# Tuning a minibinder against a PerC family regulator

The target is a PerC family transcriptional regulator from Enterobacterales, possibly a single domain of it.

Target sequence: MMVEDEVAQKLEAAGLWRRAASRWLDVMQHHALMDQQRDRIRQHRKYCLSCTKPKLDVTKIMRAVKAAQE

On the target, the site spans a helical patch around Val7, Lys10 and Leu11, a charged stretch with Arg18, Arg19 and Asp26, loop residues Leu16, Lys55 and Leu56, and a nonpolar helix face formed by Val58, Ile61, Met62 and Val65.

Starting binder: SRRLMKLLRKVERLLDAESRQSDDERLMSNAAFQRMRRAFKRTIRMAKAFIADPRNSPYARAVMRHVLAYLEKTLREVQEEARIMYGTQ

The predicted pose of the binder on its target:
Amino acid sequence: MMVEDEVAQKLEAAGLWRRAASRWLDVMQHHALMDQQRDRIRQHRKYCLSCTKPKLDVTKIMRAVKAAQE
Amino acid sequence: SRRLMKLLRKVERLLDAESRQSDDERLMSNAAFQRMRRAFKRTIRMAKAFIADPRNSPYARAVMRHVLAYLEKTLREVQEEARIMYGTQ
């Protein structure tokens, strides 16, 4: 049986994958769940984390700006 | 530039704090989101002032314009998270 969570689904639809992954962790902690349900949530959380975007790379920005001004 | 690097370190600390808050449900509350939102708004004002200040080189201002775009994008994400979690703007 698939566990549903409206908040997590809204976060995913908005593209907020890191926050959705955190929400699924909270769902696992605050619900009485069977082992199979927990495993499915863990797998889904891994998917959410794989969708997160890379952080700001200041070094790359500085290099690109320097190249553009030459 | 000393001014550029000082502000960039402030930006990096803010983004690290946002990432940690976003990753840890124990740090989540409406009050915590509002503090984060205010911190982003303050840092965005500093970035805009840096860009507008002719004492800063064209290179430094151009770097900060890219950083500003990222800050504004991240603020929109923080605000959307708060709206989803707490029904706030």

This helical minibinder has 89 residues. All structures and binding outcomes here are computed rather than measured. Each design edits the incumbent, the best design so far, and edits carry forward only when their design replaces it. Residues below belong to the binder unless marked as the target's.

## Y70M

Relative to the incumbent, would Y70M be expected to raise or lower binding?

Prediction: Lower it, most likely.

Tyr70, on helix 3, rests against target Leu56 and hydrogen-bonds to its backbone. Methionine keeps the packing but offers neither ring nor hydroxyl. The binder also shifts: Tyr59 loses part of its hold on the target's nonpolar helix, while Leu4 and Met5 settle there.

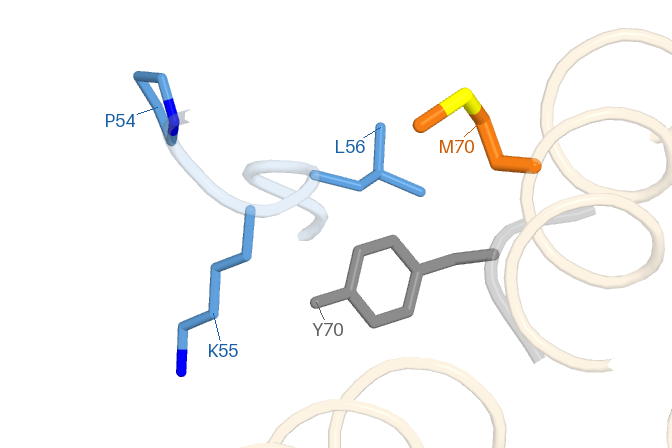
Y70M beside target Pro54, Lys55 and Leu56, with the old side chain gray, the new one orange and target residues blue. These views use one predicted model apiece and draw its polar contacts as dashes; the text goes by what most predictions agree on, which may be fewer bonds.

## D23Q

Does D23Q affect how the binder binds the target?

Prediction: It doesn't appear to.

Asp23, ending helix 1, forms a salt bridge with target Arg18 and a backbone hydrogen bond to target Ser22. Neutral glutamine loses both. As the binder repositions, new packing by Leu4 and Met5 may compensate.

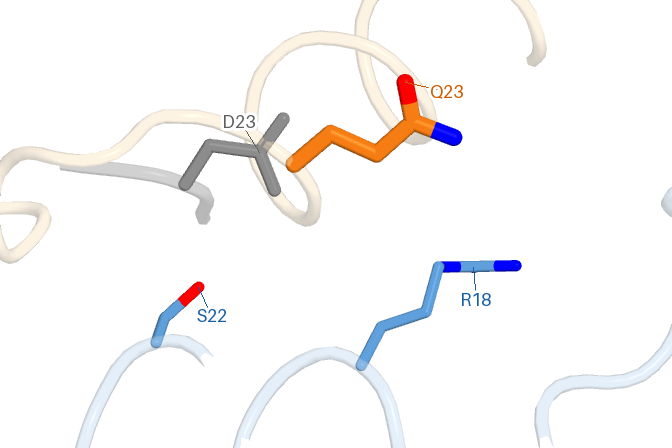
D23Q with target Arg18 and Ser22.

## P58Q+K73D+I84Q

Does P58Q+K73D+I84Q damage binding?

Prediction: It doesn't; binding is stable.

Along helix 3, Asp73 turns a like-charge encounter with target Lys53 into a salt bridge. Gln84 keeps target Leu11 but drops isoleucine's contacts with target Val7 and Lys10, and position 58 loses only a glancing touch. Gains and losses may cancel in the shifted pose.

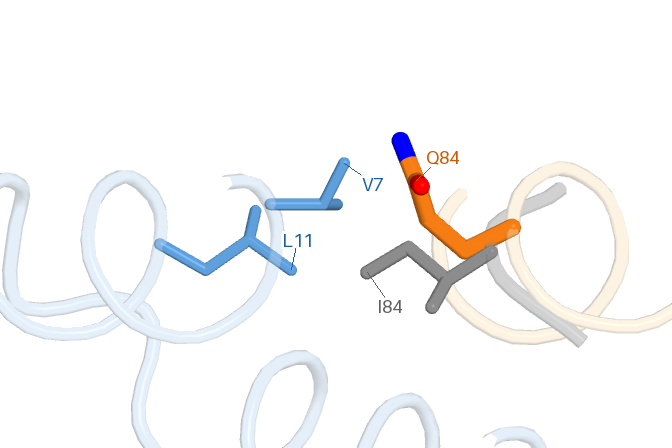
I84Q near target Val7 and Leu11, with the old binder overlaid on the new pose.

## L15F+A62L+V63E

What happens to affinity when L15F+A62L+V63E is introduced?

Prediction: Affinity falls.

In the incumbent, Leu15 on helix 1 meets target Leu56, Val63 on helix 3 meets target Met62 and Val65, and Ala62 is peripheral. The variant cannot be placed reliably. Charge against a nonpolar face, or crowding by larger side chains, could be responsible.

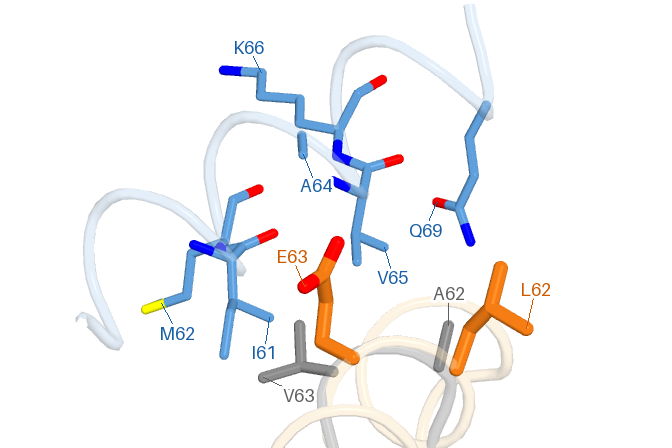
V63E and A62L overlaid on the earlier pose, near target Met62, Val65 and Gln69.

## Y70W

Can you tell whether Y70W binds more tightly or more loosely than the incumbent?

Prediction: Neither; it binds about as well.

Tryptophan gives up tyrosine's hydrogen bond but spreads across target Pro54, Lys55 and Leu56. Methionine loses the same bond, with a similar shift, and fares worse, suggesting that a broad aromatic surface matters here.

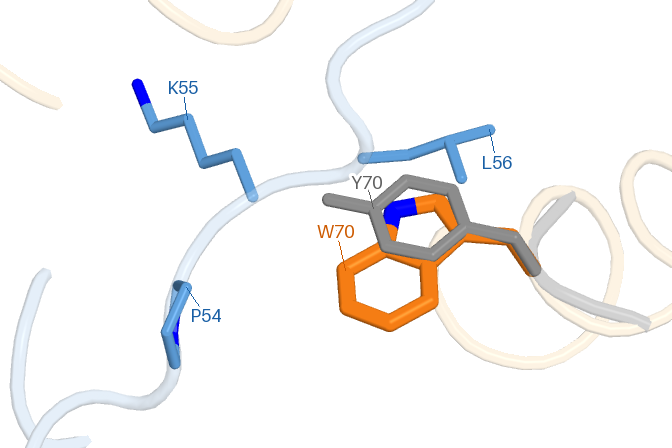
Y70W against target Pro54, Lys55 and Leu56, with the old binder overlaid on the new pose.

## E25R+V63L+I84A

Does E25R+V63L+I84A bind more tightly than the incumbent?

Prediction: No, binding is essentially unchanged.

Loop position 25 loses a salt bridge to target Arg19 but escapes the like charge of target Asp26, and now touches target Leu25. As the binder shifts, Leu63 finds target Ile61, while Ala84 retains target Lys10 and Leu11. These exchanges seem to balance.

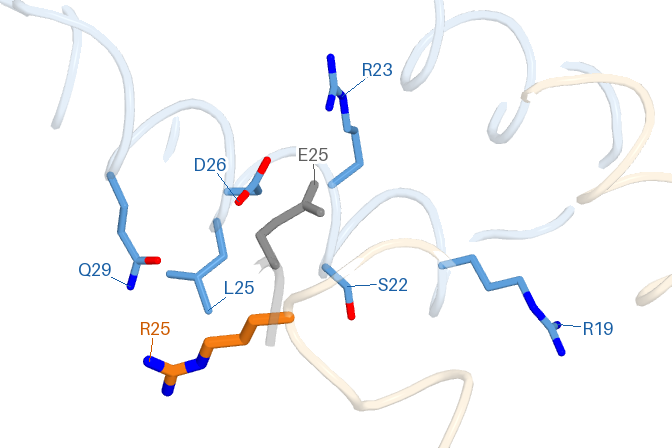
E25R among target Arg19, Leu25 and Asp26.

## L4R+K73H+E77G

Would you expect L4R+K73H+E77G to raise or lower binding?

Prediction: Lower it, most likely, and by a lot.

Beforehand, Leu4 grazes target Met62, Lys73 lies near target Lys53, and Glu77 leans on target Leu16. No dependable pose emerges afterward, so contacts cannot settle the cause. Glycine may destabilize helix 3, and Arg4 may suit the nonpolar face poorly.

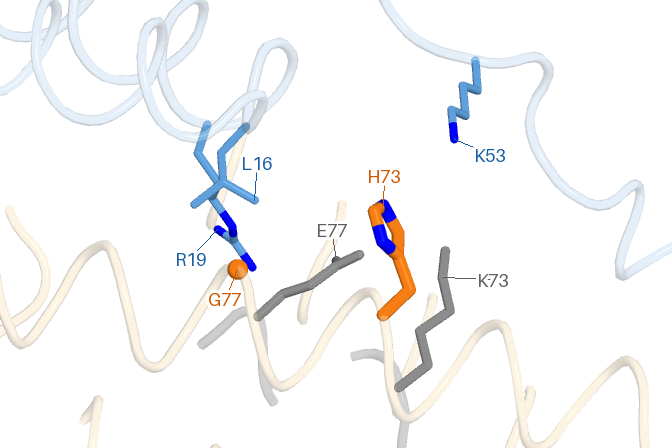
E77G and K73H with target Leu16, Arg19 and Lys53.

## D16S+Y59F+E80K

Does D16S+Y59F+E80K alter binding?

Prediction: It doesn't seem to.

Ser16 on helix 1 forfeits a salt bridge to target Lys55. On helix 3, Phe59 lacks the hydroxyl that bonds to the backbone of target Met62, and Lys80 only brushes target Leu16. These contacts appear dispensable, perhaps because Leu4 and Met5 move in.

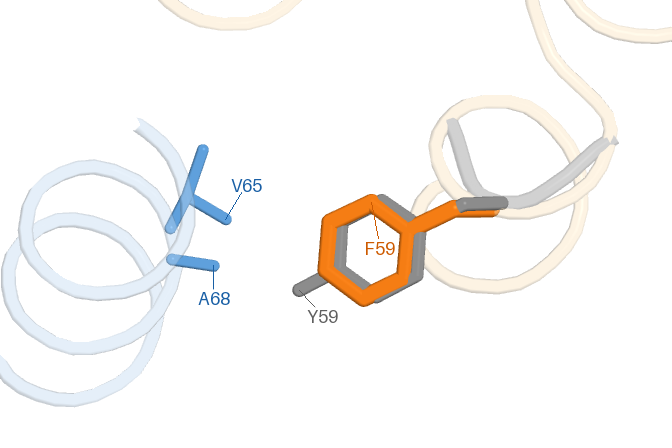
Y59F near target Val65 and Ala68, with the old binder overlaid on the new pose.

## S22W+E80M+E81L

Is binding harmed by S22W+E80M+E81L?

Prediction: It isn't; binding is stable.

Trp22, late in helix 1, keeps serine's contacts and adds packing with target Arg19. Met80 trades target Leu16 for Ala14, and Leu81 stays against target Arg19. Extra nonpolar surface apparently earns little around these arginines.

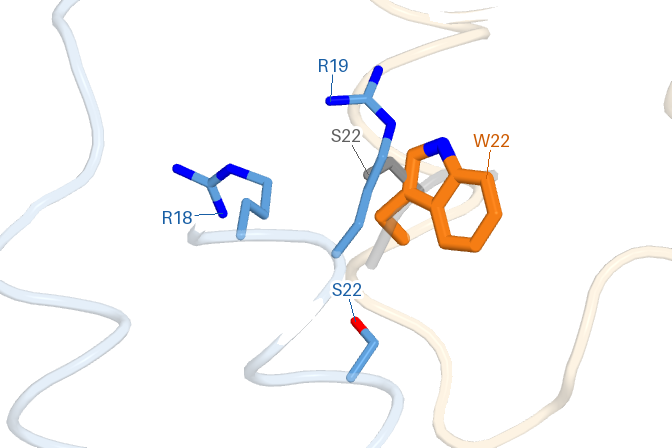
S22W beside target Arg18, Arg19 and Ser22.

## A62E

What does A62E do to affinity?

Prediction: Affinity holds steady.

Ala62 on helix 3 scarcely reaches target Val65 and Gln69, and glutamate finds no lasting partner in the shifted pose. The position probably lies far enough out to tolerate charge.

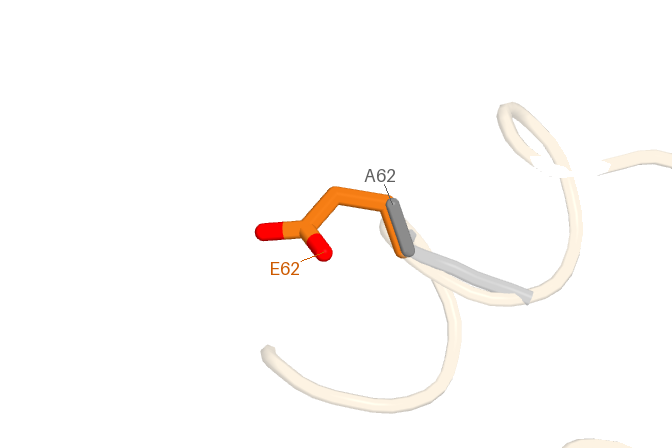
A62E with the old binder overlaid on the new pose and no target residue near enough to draw.

## S19L

Would you say S19L binds more tightly or more loosely than the incumbent?

Prediction: Neither; it binds about equally well.

Ser19 on helix 1 only skims target Arg18 and Lys55, whereas leucine lies against both. The added packing brings no evident benefit, perhaps because leucine cannot complement their charges.

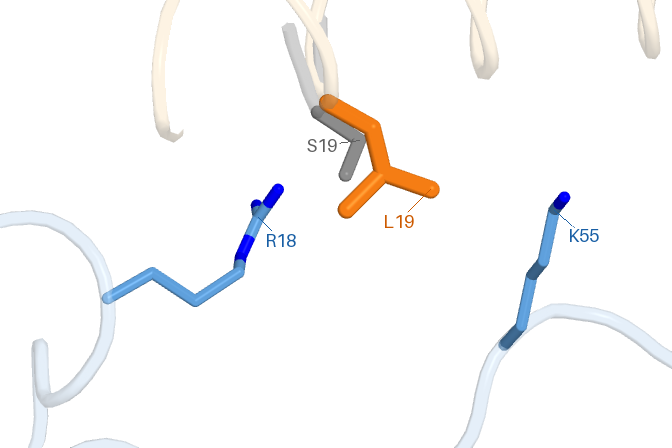
S19L with target Arg18 and Lys55.

## E12K+S22E+E81T

Does E12K+S22E+E81T bind more tightly than the incumbent?

Prediction: Yes, far more tightly. This design becomes the incumbent.

Glu22 preserves serine's contacts, adds packing with target Arg19 and forms a salt bridge with target Lys55. Lys12 still meets target Val58, and Thr81 target Arg19. Leu4 and Met5 move in, as they also do in designs that gain nothing. An acid amid positive charges is a plausible explanation, although no edit is tested alone.

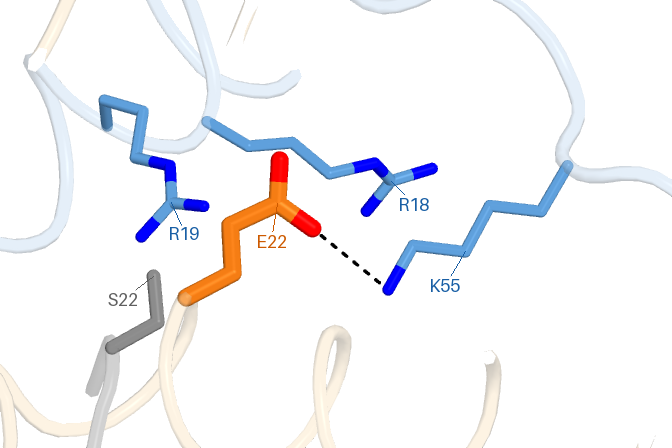
S22E among target Arg18, Arg19 and Lys55.

## R9F+E22A+E77F

Should R9F+E22A+E77F raise or lower binding relative to the incumbent?

Prediction: Lower it, most likely.

Phe9 and Phe77 keep their predecessors' partners, target Met62 and Leu16. Ala22 loses the bridge to target Lys55 and the packing with target Arg18, though Glu18 now pairs with that arginine. This fits a role for Glu22 without clearing either phenylalanine.

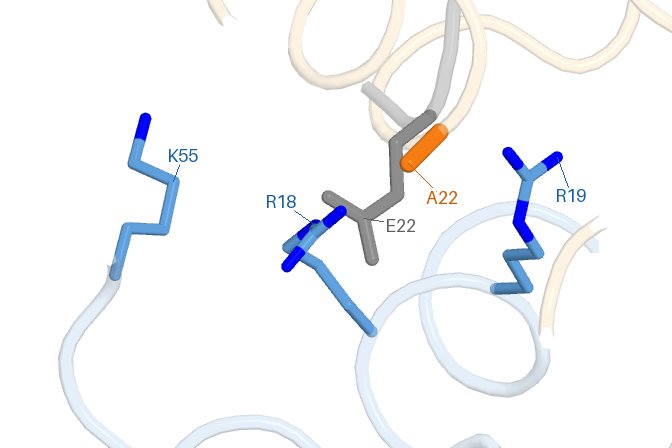
E22A with target Arg18, Arg19 and Lys55.

## Y70L

Does Y70L affect binding?

Prediction: It seems to: binding weakens sharply.

Leucine still touches target Leu56 but loses the hydrogen bond to its backbone and the packing with target Lys55. Leu15 and Ser19 also lose contacts with that loop. As with methionine, a nonpolar side chain without a ring seems insufficient.

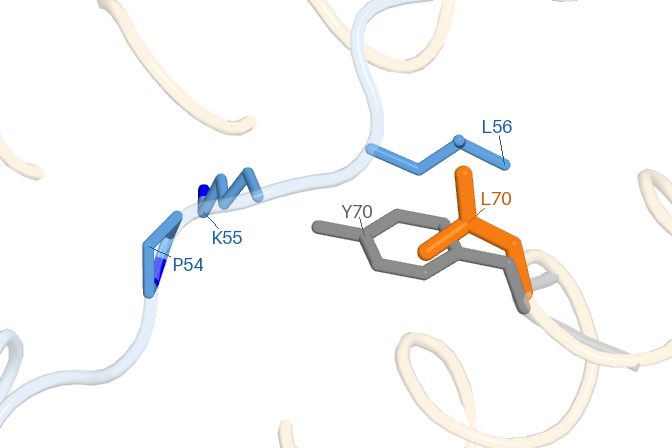
Y70L beside target Pro54, Lys55 and Leu56.

## K12W+E18D+E25D

Does K12W+E18D+E25D damage binding?

Prediction: It does; binding suffers.

Trp12 stays on target Val58, and Asp18 keeps the salt bridge to target Arg19. The shorter Asp25 loses glutamate's bridge to target Arg23. Since Glu22 gains bridges meanwhile, the contacts do not clearly explain the decline.

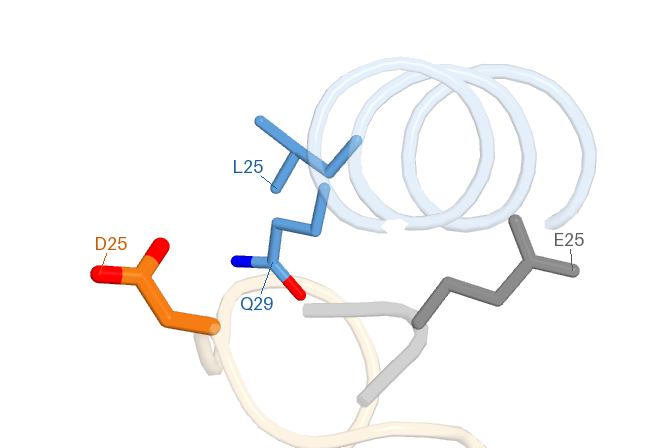
E25D near target Leu25 and Gln29, with the old binder overlaid on the new pose.

## E25P

What happens to affinity when E25P is introduced?

Prediction: Affinity rises. This design becomes the incumbent.

Glu25 pairs with target Arg23 but sits close to the negative charge of target Asp26. Proline surrenders the bridge and rests against that aspartate, while Glu22 gains a bridge to target Arg18. Relief of repulsion may help, but the design containing Arg25 also removes the acid without gain, so loop stiffening may contribute.

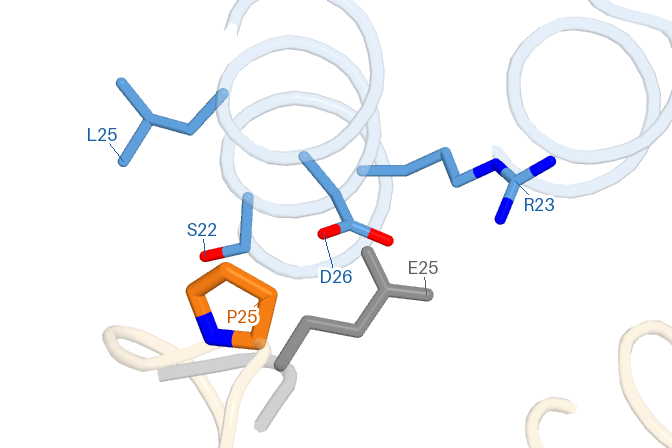
E25P with target Ser22, Arg23, Leu25 and Asp26.

## Q21Y

Can you tell whether Q21Y binds more tightly or more loosely than the incumbent?

Prediction: More loosely, unfortunately.

Gln21 on helix 1 lies against target Arg19 and hydrogen-bonds to it. Tyrosine makes no persistent contact, and Asp23's bridge to target Arg18 also disappears. A flexible amide probably reaches the arginine more easily than a bulky ring does.

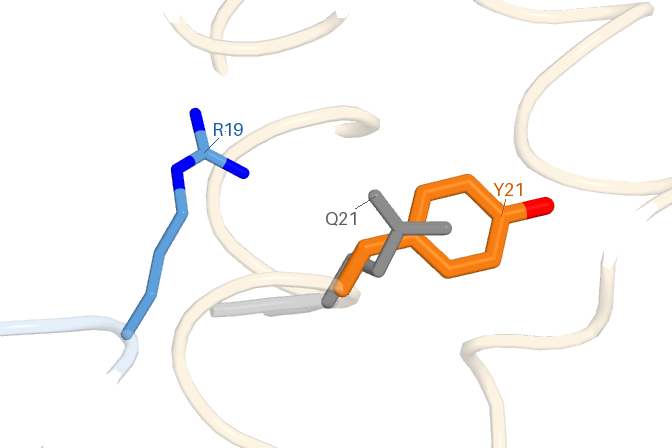
Q21Y beside target Arg19.

## L8M+E22K+M85R

Does L8M+E22K+M85R bind more tightly than the incumbent?

Prediction: No; binding is much weaker.

Lys22 loses the bridges to target Arg18 and Lys55 and brings positive charge into a positive patch. Met8 loses target Val58, and Arg85 pairs with target Asp26 but approaches target Arg23. Charge reversal is the likeliest cause, though it is not isolated.

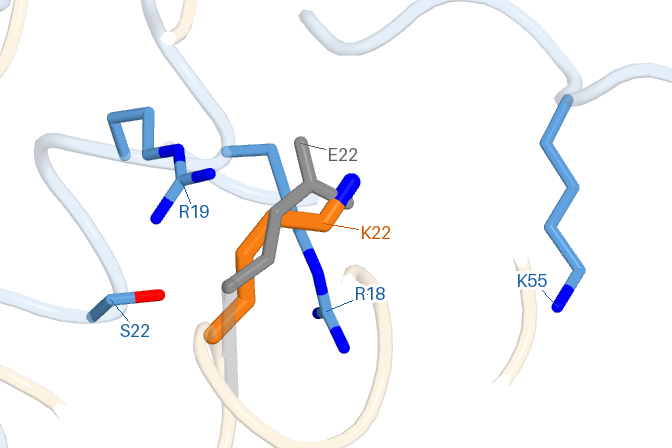
E22K among target Arg18, Arg19, Ser22 and Lys55.

## M85Y

Would M85Y be expected to raise or lower binding?

Prediction: Neither; it likely leaves binding unchanged.

Met85, late in helix 3, hardly reaches target Val7. Tyrosine makes fuller contact, while Phe33 on helix 2 lets go of target Arg19. The trade appears even.

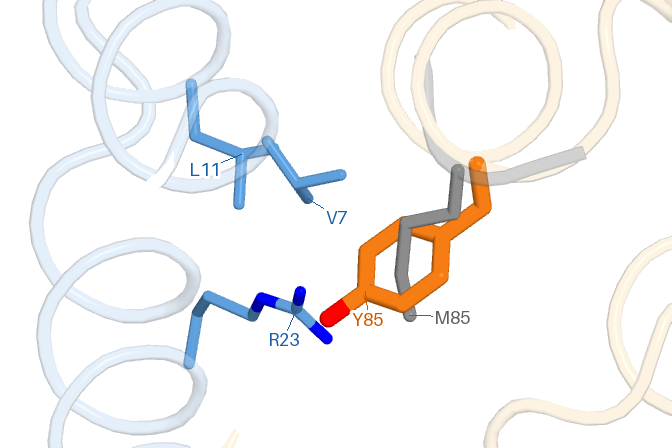
M85Y near target Val7, Leu11 and Arg23.

## What this target wants

The best design overall carries E12K+S22E+E25P+E81T and is predicted to bind far better than the starting binder.

Final sequence: SRRLMKLLRKVKRLLDAESRQEDDPRLMSNAAFQRMRRAFKRTIRMAKAFIADPRNSPYARAVMRHVLAYLEKTLREVQETARIMYGTQ

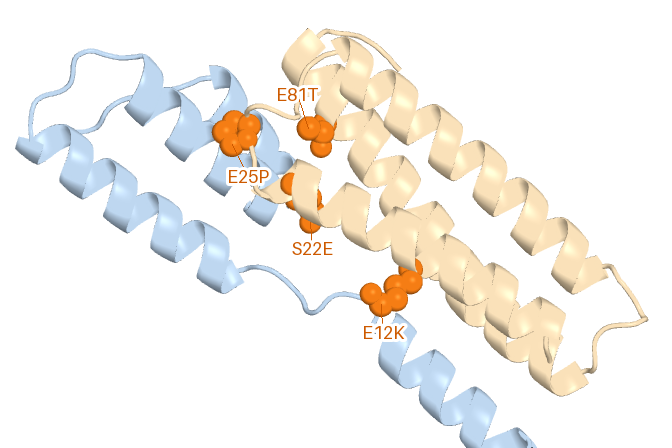
The final complex, with the target pale blue, the binder pale orange and side chains that differ from the start as orange spheres.

The predictions favor acidic and polar side chains facing target Arg18, Arg19 and Lys55. Glu22 sits at the center, supported by Glu18, Ser19, Gln21 and Asp23, although its evidence comes entirely from combined edits. Proline suits position 25 in the adjoining loop, and position 70 prefers a large aromatic, tyrosine or tryptophan, against the loop around target Leu56.

Nonpolar Leu4, Met5, Leu8 and Val63 cover the target's helix from Val58 to Val65, while Glu77, Glu80, Thr81 and Ile84 lie over the patch around target Leu11 and Leu16. Positions 80, 84 and 85 appear tolerant of change.

The predictions argue against methionine or leucine at 70 and tyrosine at 21. With less certainty, because the edits come in groups, they also discourage alanine or lysine at 22, glutamate at 63, arginine at 4 and glycine within helix 3.